# Nanobody edits against a Bacteroidota zinc ribbon protein

An isoleucine on one of the target's helices marks this site, with framework side chains of the starting nanobody (VHH) gathered around it. The target is a putative zinc ribbon domain-containing protein from Bacteroidota, or possibly one domain of it. All complexes here are modeled, and all binding outcomes are predictions rather than measurements.

Target sequence: MKPSINICQSCGMPMHHLIDFGTNKDSTVNTDYCRFCFVKGKFVDHGITLDQKIEQNIAFEEKRGMRREDATILAHSTLPNLRRWKGLKPVE

Starting binder: EVQLLESGGGLVQPGGSLRLSCAASGFTIGDYGMYWVRQAPGKGPEWVSTIPSGEGRTYYADSVKGRFTISRDNSKNTLYLQMNSLRAEDTAVYYCAKVVLGDDGRLYPYRGQGTLVTVSS

Predicted complex (target, then binder):
Amino acid sequence: MKPSINICQSCGMPMHHLIDFGTNKDSTVNTDYCRFCFVKGKFVDHGITLDQKIEQNIAFEEKRGMRREDATILAHSTLPNLRRWKGLKPVE
Amino acid sequence: EVQLLESGGGLVQPGGSLRLSCAASGFTIGDYGMYWVRQAPGKGPEWVSTIPSGEGRTYYADSVKGRFTISRDNSKNTLYLQMNSLRAEDTAVYYCAKVVLGDDGRLYPYRGQGTLVTVSS
């Protein structure tokens, strides 16, 4: 039901090995978020907006060789559905 | 088998409206994030709109914000794109899509065949 074990629910990074996972406040492994996003129970980038996170993801994928058009589609199609961001209520 | 079938495209004058439909089979549409992407002749694909699984905020490209509305009807397993105030630059093949997790842990698009929207006076 939850597809969380394979991708970070904050940034979409694949998590293949235990070292890729973040940590809870009690230092246990967090299976939803990666080590770059979630440390000791807190988001490293707390306070960031979804739009800012989307732009960071686009820039990251471009640096790795993805075309900006493709990176844009990937970020906008993925991040809003991840657990960290999906709970946002509609802005009316 | 997962299938997505877009319909509702056609020729429309500037300022007009169209409603695109995307009938899904092989999965429950409400359990997945869904999105629309379009591709104009001779151009790369452009993200249009996203609706997350469950209840959540819908998202739109700046170029369509205020004119297009994404929605779904879980009882009909169908995704919609209401397009109002259409402009010539909206001319494109429109695809509905979901994201599929590949064996390499990466996310890939799964799209239907597309439906052509032509906005021309």
């Amino acid at each position: 039901m939850k597809p969380s074990i394979n991708i970070c629910q904050s940034c979409g990074m694949p998590m293949h090995h235990l070292i890729d996972f973040g940590t809870n406040k009690d230092s246990t492994v967090n299976t939803d978020y990666c080590r770059f996003c979630f440390v000791k129970g807190k988001f490293v980038d707390h306070g960031i907006t979804l739009d800012q996170k989307i732009e960071q993801n686009i820039a990251f994928e471009e640096k790795r060789g993805m075309r900006r058009e493709d990176a844009t589609i990937l970020a906008h199609s993925t991040l809003p559905n991840l657990r960290r961001w999906k709970g946002l209520k509609p802005v009316e | 088998e997962v299938q997505l079938l877009e319909s509702g495209g056609g020729l429309v004058q500037p300022g007009g409206s169209l409603r695109l439909s995307c009938a899904a089979s092989g999965f429950t549409i409400g359990d997945y994030g869904m999105y629309w992407v379009r591709q104009a002749p001779g151009k790369g694909p452009e993200w249009v709109s996203t609706i997350p699984s469950g209840e959540g905020r819908t998202y739109y490209a700046d170029s369509v914000k205020g004119r297009f509305t994404i929605s779904r009807d879980n009882s009909k397993n169908t995704l919609y794109l209401q397009m109002n105030s259409l402009r010539a630059e909206d001319t494109a093949v429109y695809y509905c899509a979901k994201v599929v997790l590949g064996d390499d842990g990466r996310l890939y698009p799964y799209r239907g065949q597309g439906t052509l929207v032509t906005v021309s006076s």

Numbering is sequential along each chain and follows no antibody scheme.

## 1. Tryptophan in place of Arg106

Would tryptophan in place of Arg106, in the binder's CDR3 loop, be a gain or a loss for binding?

Result: A predicted loss. The arginine lies near the target's Arg64, so replacing it removes a possible repulsion. The variant cannot be placed reliably on the target, however, and the setback goes unexplained. The starting design remains the current lead.

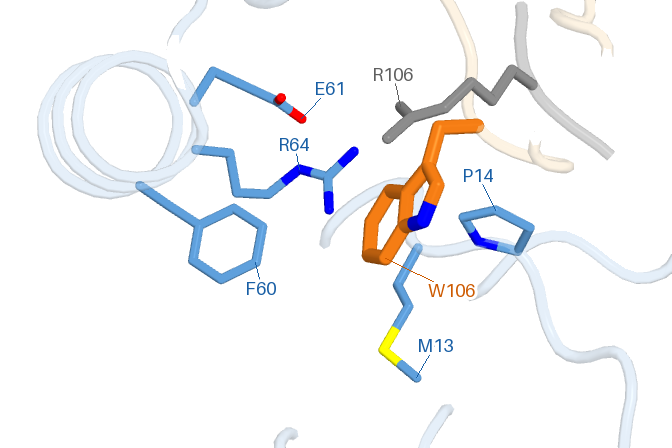
Tryptophan (orange) in place of Arg106 (gray), with target residues including Phe60, Glu61 and Arg64 in blue. Throughout, dashed lines are the polar contacts of just the one model drawn; some don't hold up in repeat predictions, and the text doesn't count them.

## 2. Phenylalanine in place of Leu107

In what direction, if any, would phenylalanine in place of CDR3's Leu107 move predicted binding?

Result: Sharply upward. Both side chains rest against the target's Ile7 and Thr78, and the binder's Val99 now meets Thr78 too. The larger, flat ring probably fills this space between loop and helix more fully. This variant becomes the current lead.

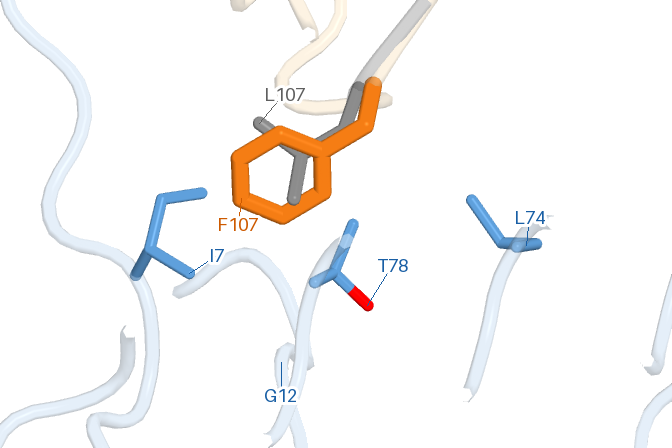
Phenylalanine in place of Leu107, with target Ile7, Gly12, Leu74 and Thr78.

## 3. Phenylalanine in place of Gly33

With phenylalanine in place of CDR1's Gly33, is predicted binding stronger or weaker?

Result: Far weaker. Glycine just grazes the target's Asn81, and the variant finds no convincing fit. A bulky ring probably lacks room this close to the target. Glycine stays.

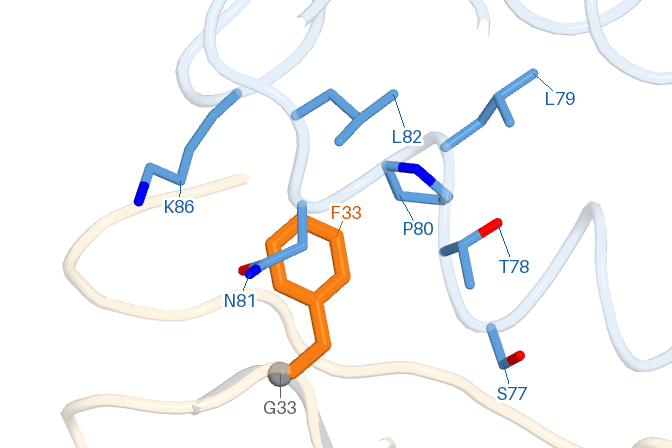
Phenylalanine in place of Gly33, laid onto the earlier pose, with target Ser77, Pro80 and Asn81.

## 4. Aspartate in place of Glu55

Is predicted binding better with aspartate in place of CDR2's Glu55, or not?

Result: Not better; about unchanged. Neither residue keeps a lasting contact with the target, so shortening the side chain while preserving its charge seems to matter little. The current lead stands.

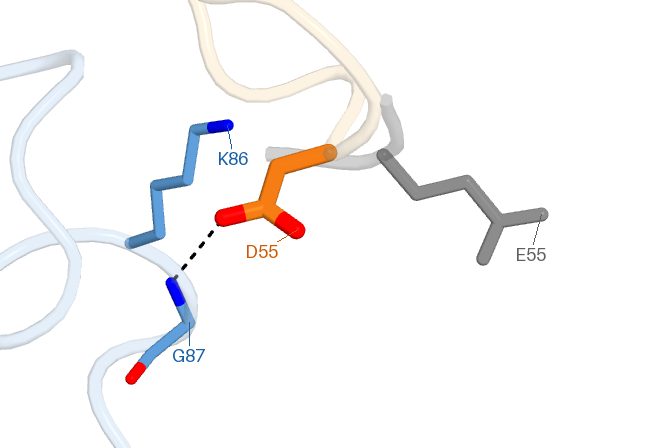
Aspartate in place of Glu55, with target Lys86 and Gly87.

## 5. Alanine in place of Ser53

Would alanine in place of CDR2's Ser53 be a gain or a loss?

Result: A predicted loss. Serine's side chain hydrogen-bonds to the target's Asn81 and Lys86, and its backbone also bonds to Asn81. Alanine reaches both through its backbone alone, which suggests that the hydroxyl adds useful grip. Serine is kept.

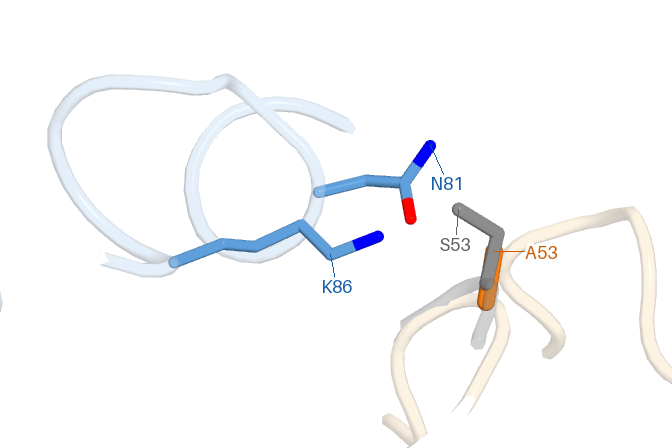
Alanine in place of Ser53, with target Asn81 and Lys86.

## 6. Phenylalanine in place of Asp103

Which way, if any, would phenylalanine in place of CDR3's Asp103 move computed binding?

Result: Steeply downward. Aspartate skims the target's Lys2 and Ile5, while the ring only skims Pro3 and Ile5. Binder Ser53 also loses a hydrogen bond to target Asn81. The edit may trade a helpful charge for an exposed greasy group, and it is dropped.

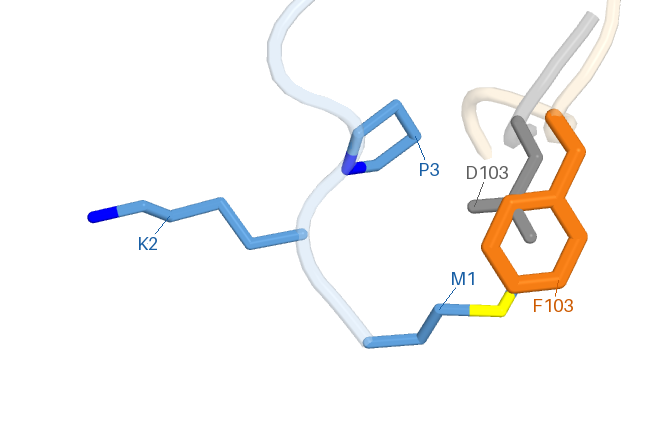
Phenylalanine in place of Asp103, with target Met1, Lys2 and Pro3.

## 7. Leucine in place of Pro52

Which word fits predicted binding with leucine in place of CDR2's Pro52: stronger or weaker?

Result: Weaker, by a wide margin. Proline lies against the target's Pro80, whereas leucine yields no dependable complex. The compact, rigid ring may both fit that surface and shape the binder's loop. Proline stays.

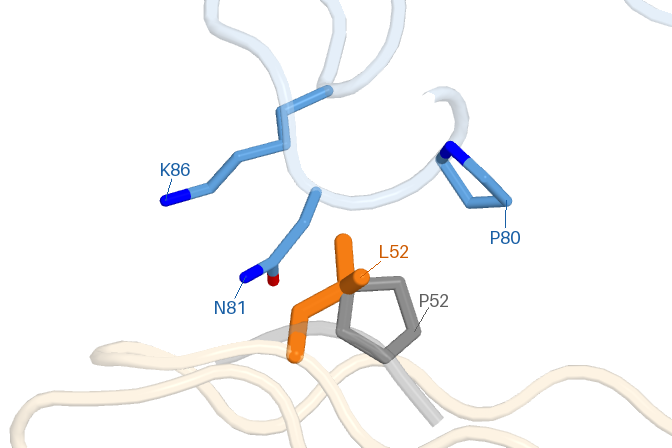
Leucine in place of Pro52, with target Pro80, Asn81 and Lys86.

## 8. Lysine in place of Gly105

Is binding expected to improve with lysine in place of CDR3's Gly105?

Result: No, to worsen. Glycine brushes the target's Ile5, Pro14 and Ile7, while lysine presses against Asn6, Ile7 and His16. Among other changes, binder Thr50 leaves target Pro80, and binder Ser53 loses a bond to target Asn81. The new packing may come at CDR2's expense, and the edit is discarded.

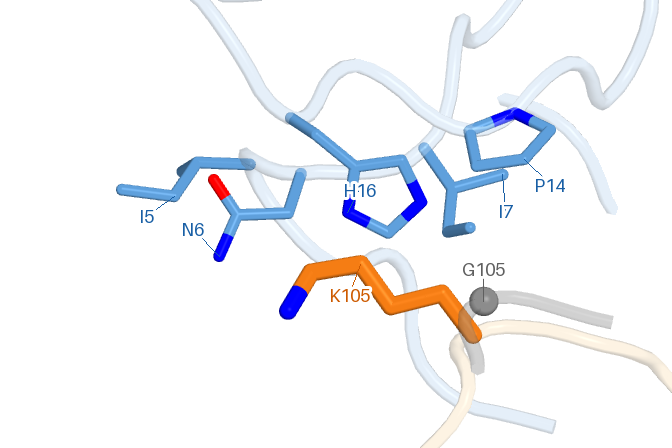
Lysine in place of Gly105, with target Asn6, Ile7 and His16.

## 9. Proline in place of Phe107

Would proline in place of the binder's Phe107 bring a gain or a loss?

Result: A large predicted loss. The ring that covers the target's Ile7 and Thr78 is gone, and the binder's placement becomes uncertain. Proline is probably too short to substitute and may also distort CDR3. The current lead holds.

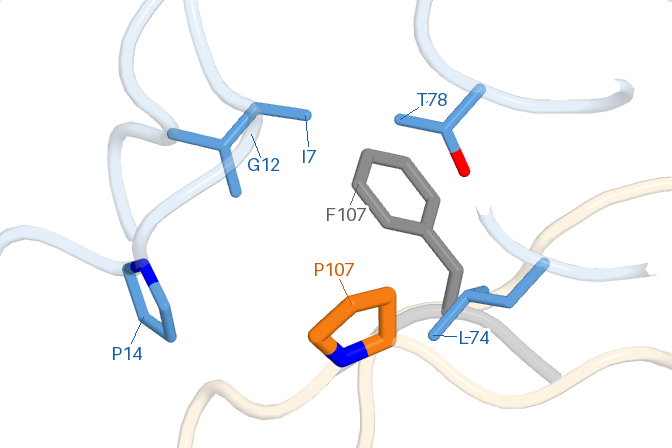
Proline in place of Phe107, with target Ile7, Pro14 and Thr78.

## 10. Glutamine in place of Tyr35

In what direction would glutamine in place of CDR1's Tyr35 move predicted binding?

Result: Far downward. Tyrosine lies across the target's Ile73 and Ser77, while glutamine offers only a hydrogen bond to Ser77. CDR3 contacts rearrange, and CDR2 loses some of its hold on target Pro80 and Asn81. A polar bond apparently cannot replace the aromatic surface, so tyrosine stays.

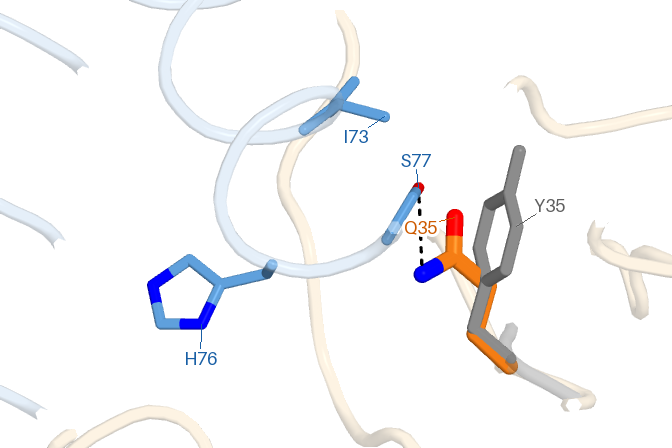
Glutamine in place of Tyr35, with target Ile73, His76 and Ser77.

## 11. Glutamine in place of Asp104

With glutamine in place of CDR3's Asp104, is modeled binding stronger or weaker?

Result: Neither; about equal. Aspartate lightly touches the target's Ile5, Pro14 and His16, and glutamine has no consistent partner. The binder shifts: its Phe107 packing and a Ser53 bond are lost, but its Leu101 meets target Thr78 and Leu82, and its Arg106 meets target Met66. These changes may cancel out. The edit is not kept.

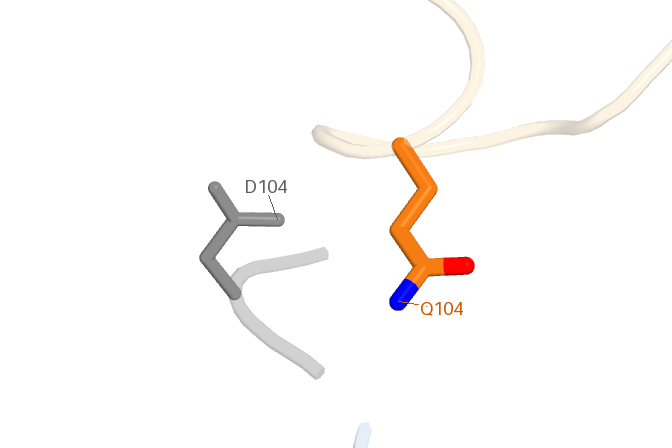
Glutamine in place of Asp104, with the old binder laid onto the new pose and no target residue near enough to draw.

## 12. Glycine in place of Glu55

Is predicted binding better with glycine in place of the binder's Glu55, or not?

Result: Not. It is worse. Neither residue steadily engages the target, yet nearby binder Pro52 slips off target Pro80, and binder Ser53 loses a bond to target Asn81. Since aspartate is tolerated, glycine may loosen CDR2 or remove a useful charge. Glutamate remains.

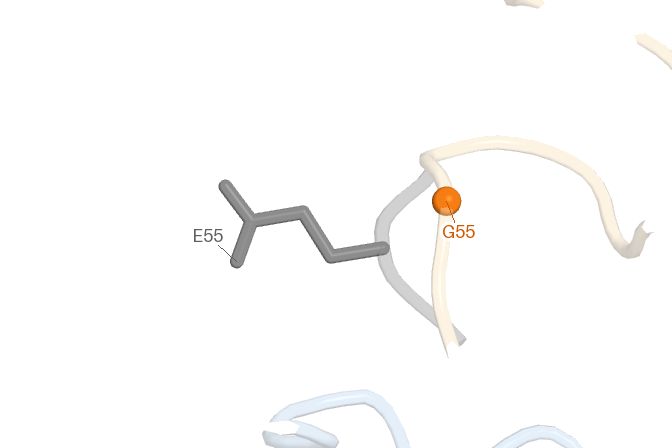
Glycine in place of Glu55, with no target residue close enough to show.

## 13. Leucine in place of Gly105

Would leucine in place of the binder's Gly105 be a gain or a loss?

Result: A computed loss. The binder moves, and this position swaps faint contacts around target Ile7 for faint ones with Leu74 and Thr78. Amid other rearrangements, binder Tyr35 leaves target Ile73. With lysine also unfavorable, the loop may depend on glycine's size or flexibility. The edit is dropped.

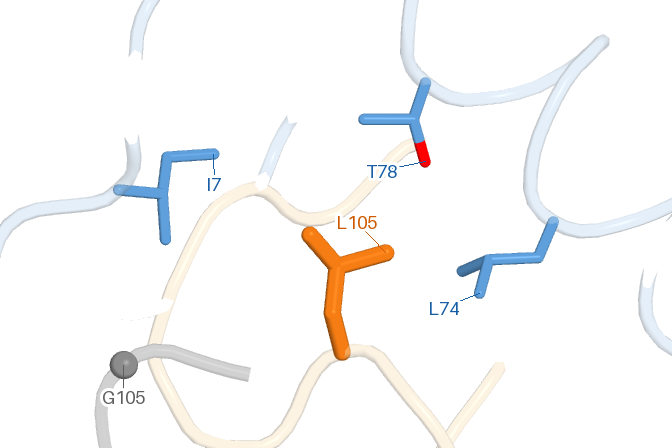
Leucine in place of Gly105, with the old binder laid onto the new pose beside target Ile7, Leu74 and Thr78.

## 14. Asparagine in place of Phe107

Which way would asparagine in place of the binder's Phe107 move predicted binding?

Result: Sharply downward. No trustworthy arrangement of the complex emerges. A small polar amide is probably a poor partner for the target's Ile7 and the methyl group of Thr78. Phenylalanine is retained.

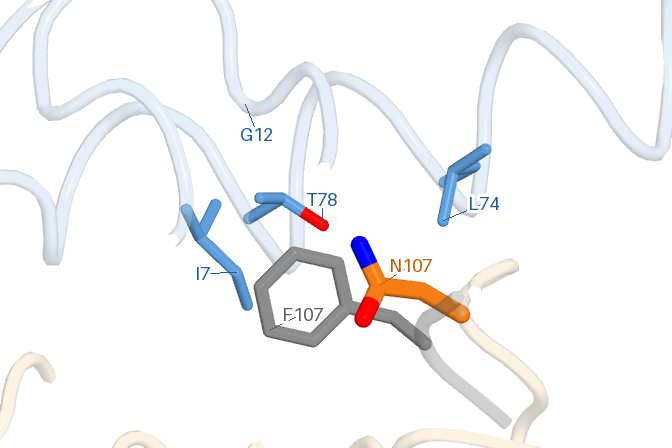
Asparagine in place of Phe107, with target Ile7, Leu74 and Thr78.

## 15. Isoleucine in place of Phe107

Stronger or weaker: which describes predicted binding with isoleucine in place of the binder's Phe107?

Result: Much weaker. The variant has no well-defined position on the target, although its isomer leucine can reach target Ile7 and Thr78. Shape therefore seems to matter as well as hydrophobicity, and branching next to the backbone may fit badly. The current lead stands.

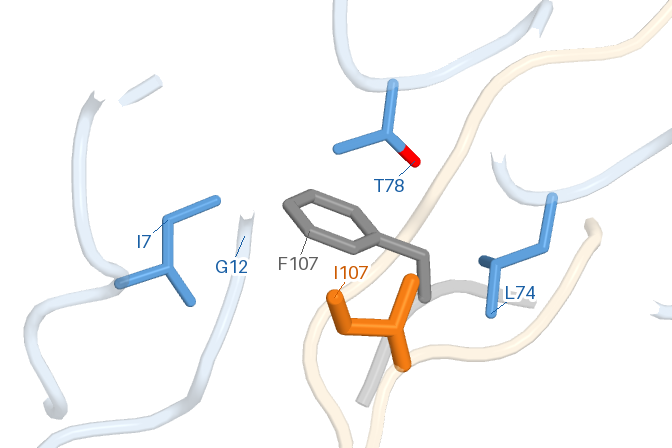
Isoleucine in place of Phe107, with target Ile7, Leu74 and Thr78.

## 16. Serine in place of Thr50

Is computed binding better with serine in place of CDR2's Thr50?

Result: No, far worse. Threonine hydrogen-bonds to the backbone of target His76 and leans on Pro80. Serine keeps a hydroxyl, yet its complex is uncertain. The missing methyl may supply packing or hold that hydroxyl in position. Threonine stays.

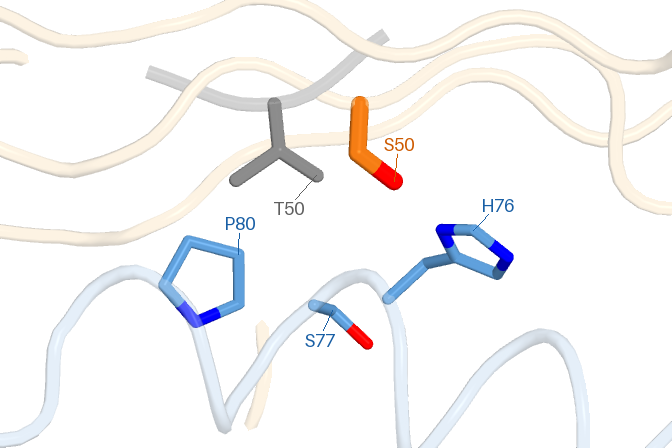
Serine in place of Thr50, with target His76, Ser77 and Pro80.

## 17. Serine in place of Gly33

Would serine in place of the binder's Gly33 be a gain or a loss?

Result: A predicted gain. Where glycine hardly reaches the target's Asn81, serine settles against it and hydrogen-bonds to the backbone of target Ser77. Binder Val99 also meets Ser77, though binder Thr50 leaves target Pro80. A small polar group seems to suit a gap too tight for phenylalanine. This becomes the current lead.

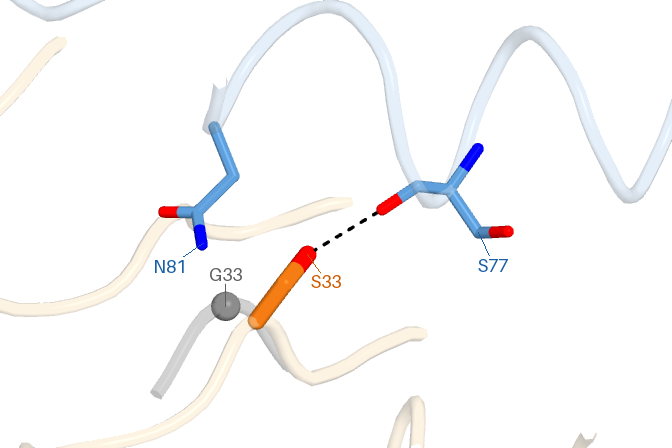
Serine in place of Gly33, with target Ser77 and Asn81.

## 18. Asparagine in place of Val99

In what direction, if any, would asparagine in place of CDR3's Val99 move predicted binding?

Result: Upward. Valine sits against the target's Ser77 and Thr78, and asparagine exchanges that packing for a hydrogen bond to Ser77. An amide plausibly matches this hydroxyl-bearing stretch of helix better. The edit joins the current lead.

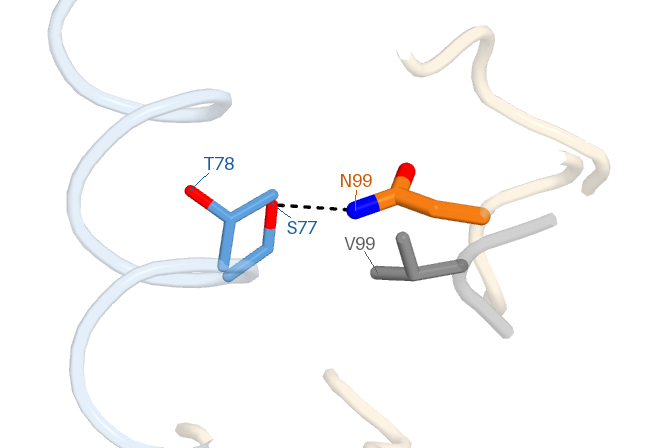
Asparagine in place of Val99, with target Ser77 and Thr78.

## 19. Threonine in place of Tyr35

With threonine in place of the binder's Tyr35, is predicted binding stronger or weaker?

Result: Far weaker. Threonine still touches target Ser77 but misses Ile73, and the binder shifts. Its Pro45 and Asn99 gain contacts, while its Trp47, Leu101 and Asp104 lose theirs with target Ile73, Ile7 and His16, respectively. As with glutamine, losing the ring's reach to Ile73 is a likely cause. Tyrosine stays.

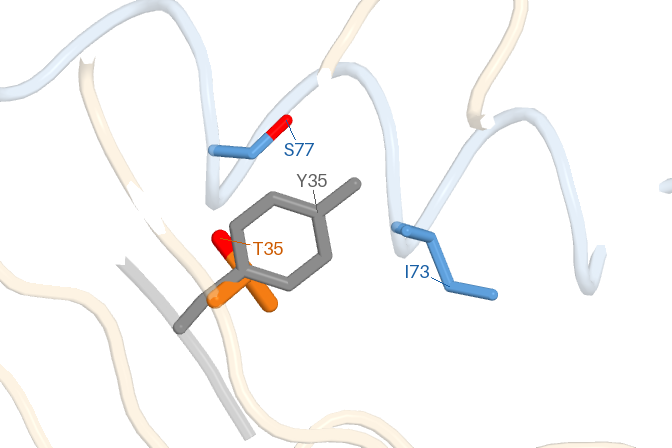
Threonine in place of Tyr35, with target Ile73 and Ser77.

## Which design ranks highest?

The lead from step 18, carrying Ser33, Asn99 and Phe107, is predicted to bind far better than the start, and its interface is modeled with confidence.

Final binder: EVQLLESGGGLVQPGGSLRLSCAASGFTIGDYSMYWVRQAPGKGPEWVSTIPSGEGRTYYADSVKGRFTISRDNSKNTLYLQMNSLRAEDTAVYYCAKNVLGDDGRFYPYRGQGTLVTVSS

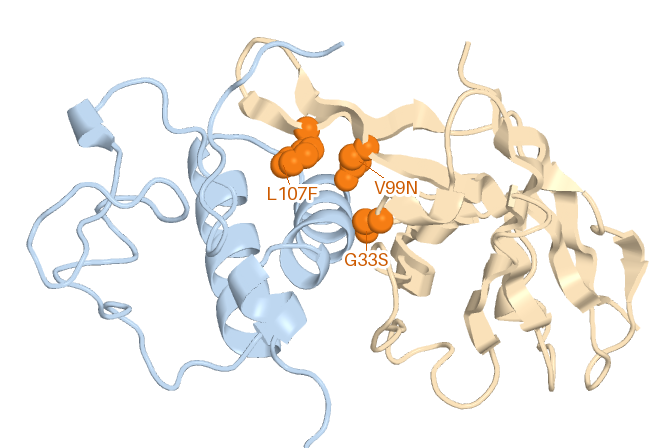
The final complex, with the target pale blue, the binder pale orange and the side chains that differ from the start as orange spheres.

## What does this target want from a binder?

The predictions favor aromatic rings at binder positions 35 and 107: tyrosine across target Ile73 and Ser77, and phenylalanine against target Ile7 and Thr78. The binder's Val37, Pro45 and Trp47 also surround Ile73, though no step tests them.

For hydrogen bonding, they favor compact polar side chains: binder Ser33 and Asn99 at target Ser77, binder Thr50 at the backbone of target His76, and binder Ser53 at target Asn81 and Lys86. The binder's Pro52, Gly105 and Asp103 are worth keeping, as is an acidic residue at position 55.

They disfavor bulk at binder positions 33, 52 and 105, aromatic replacements at 103 and 106, and trimming the side chains at 35, 50, 53 and 107.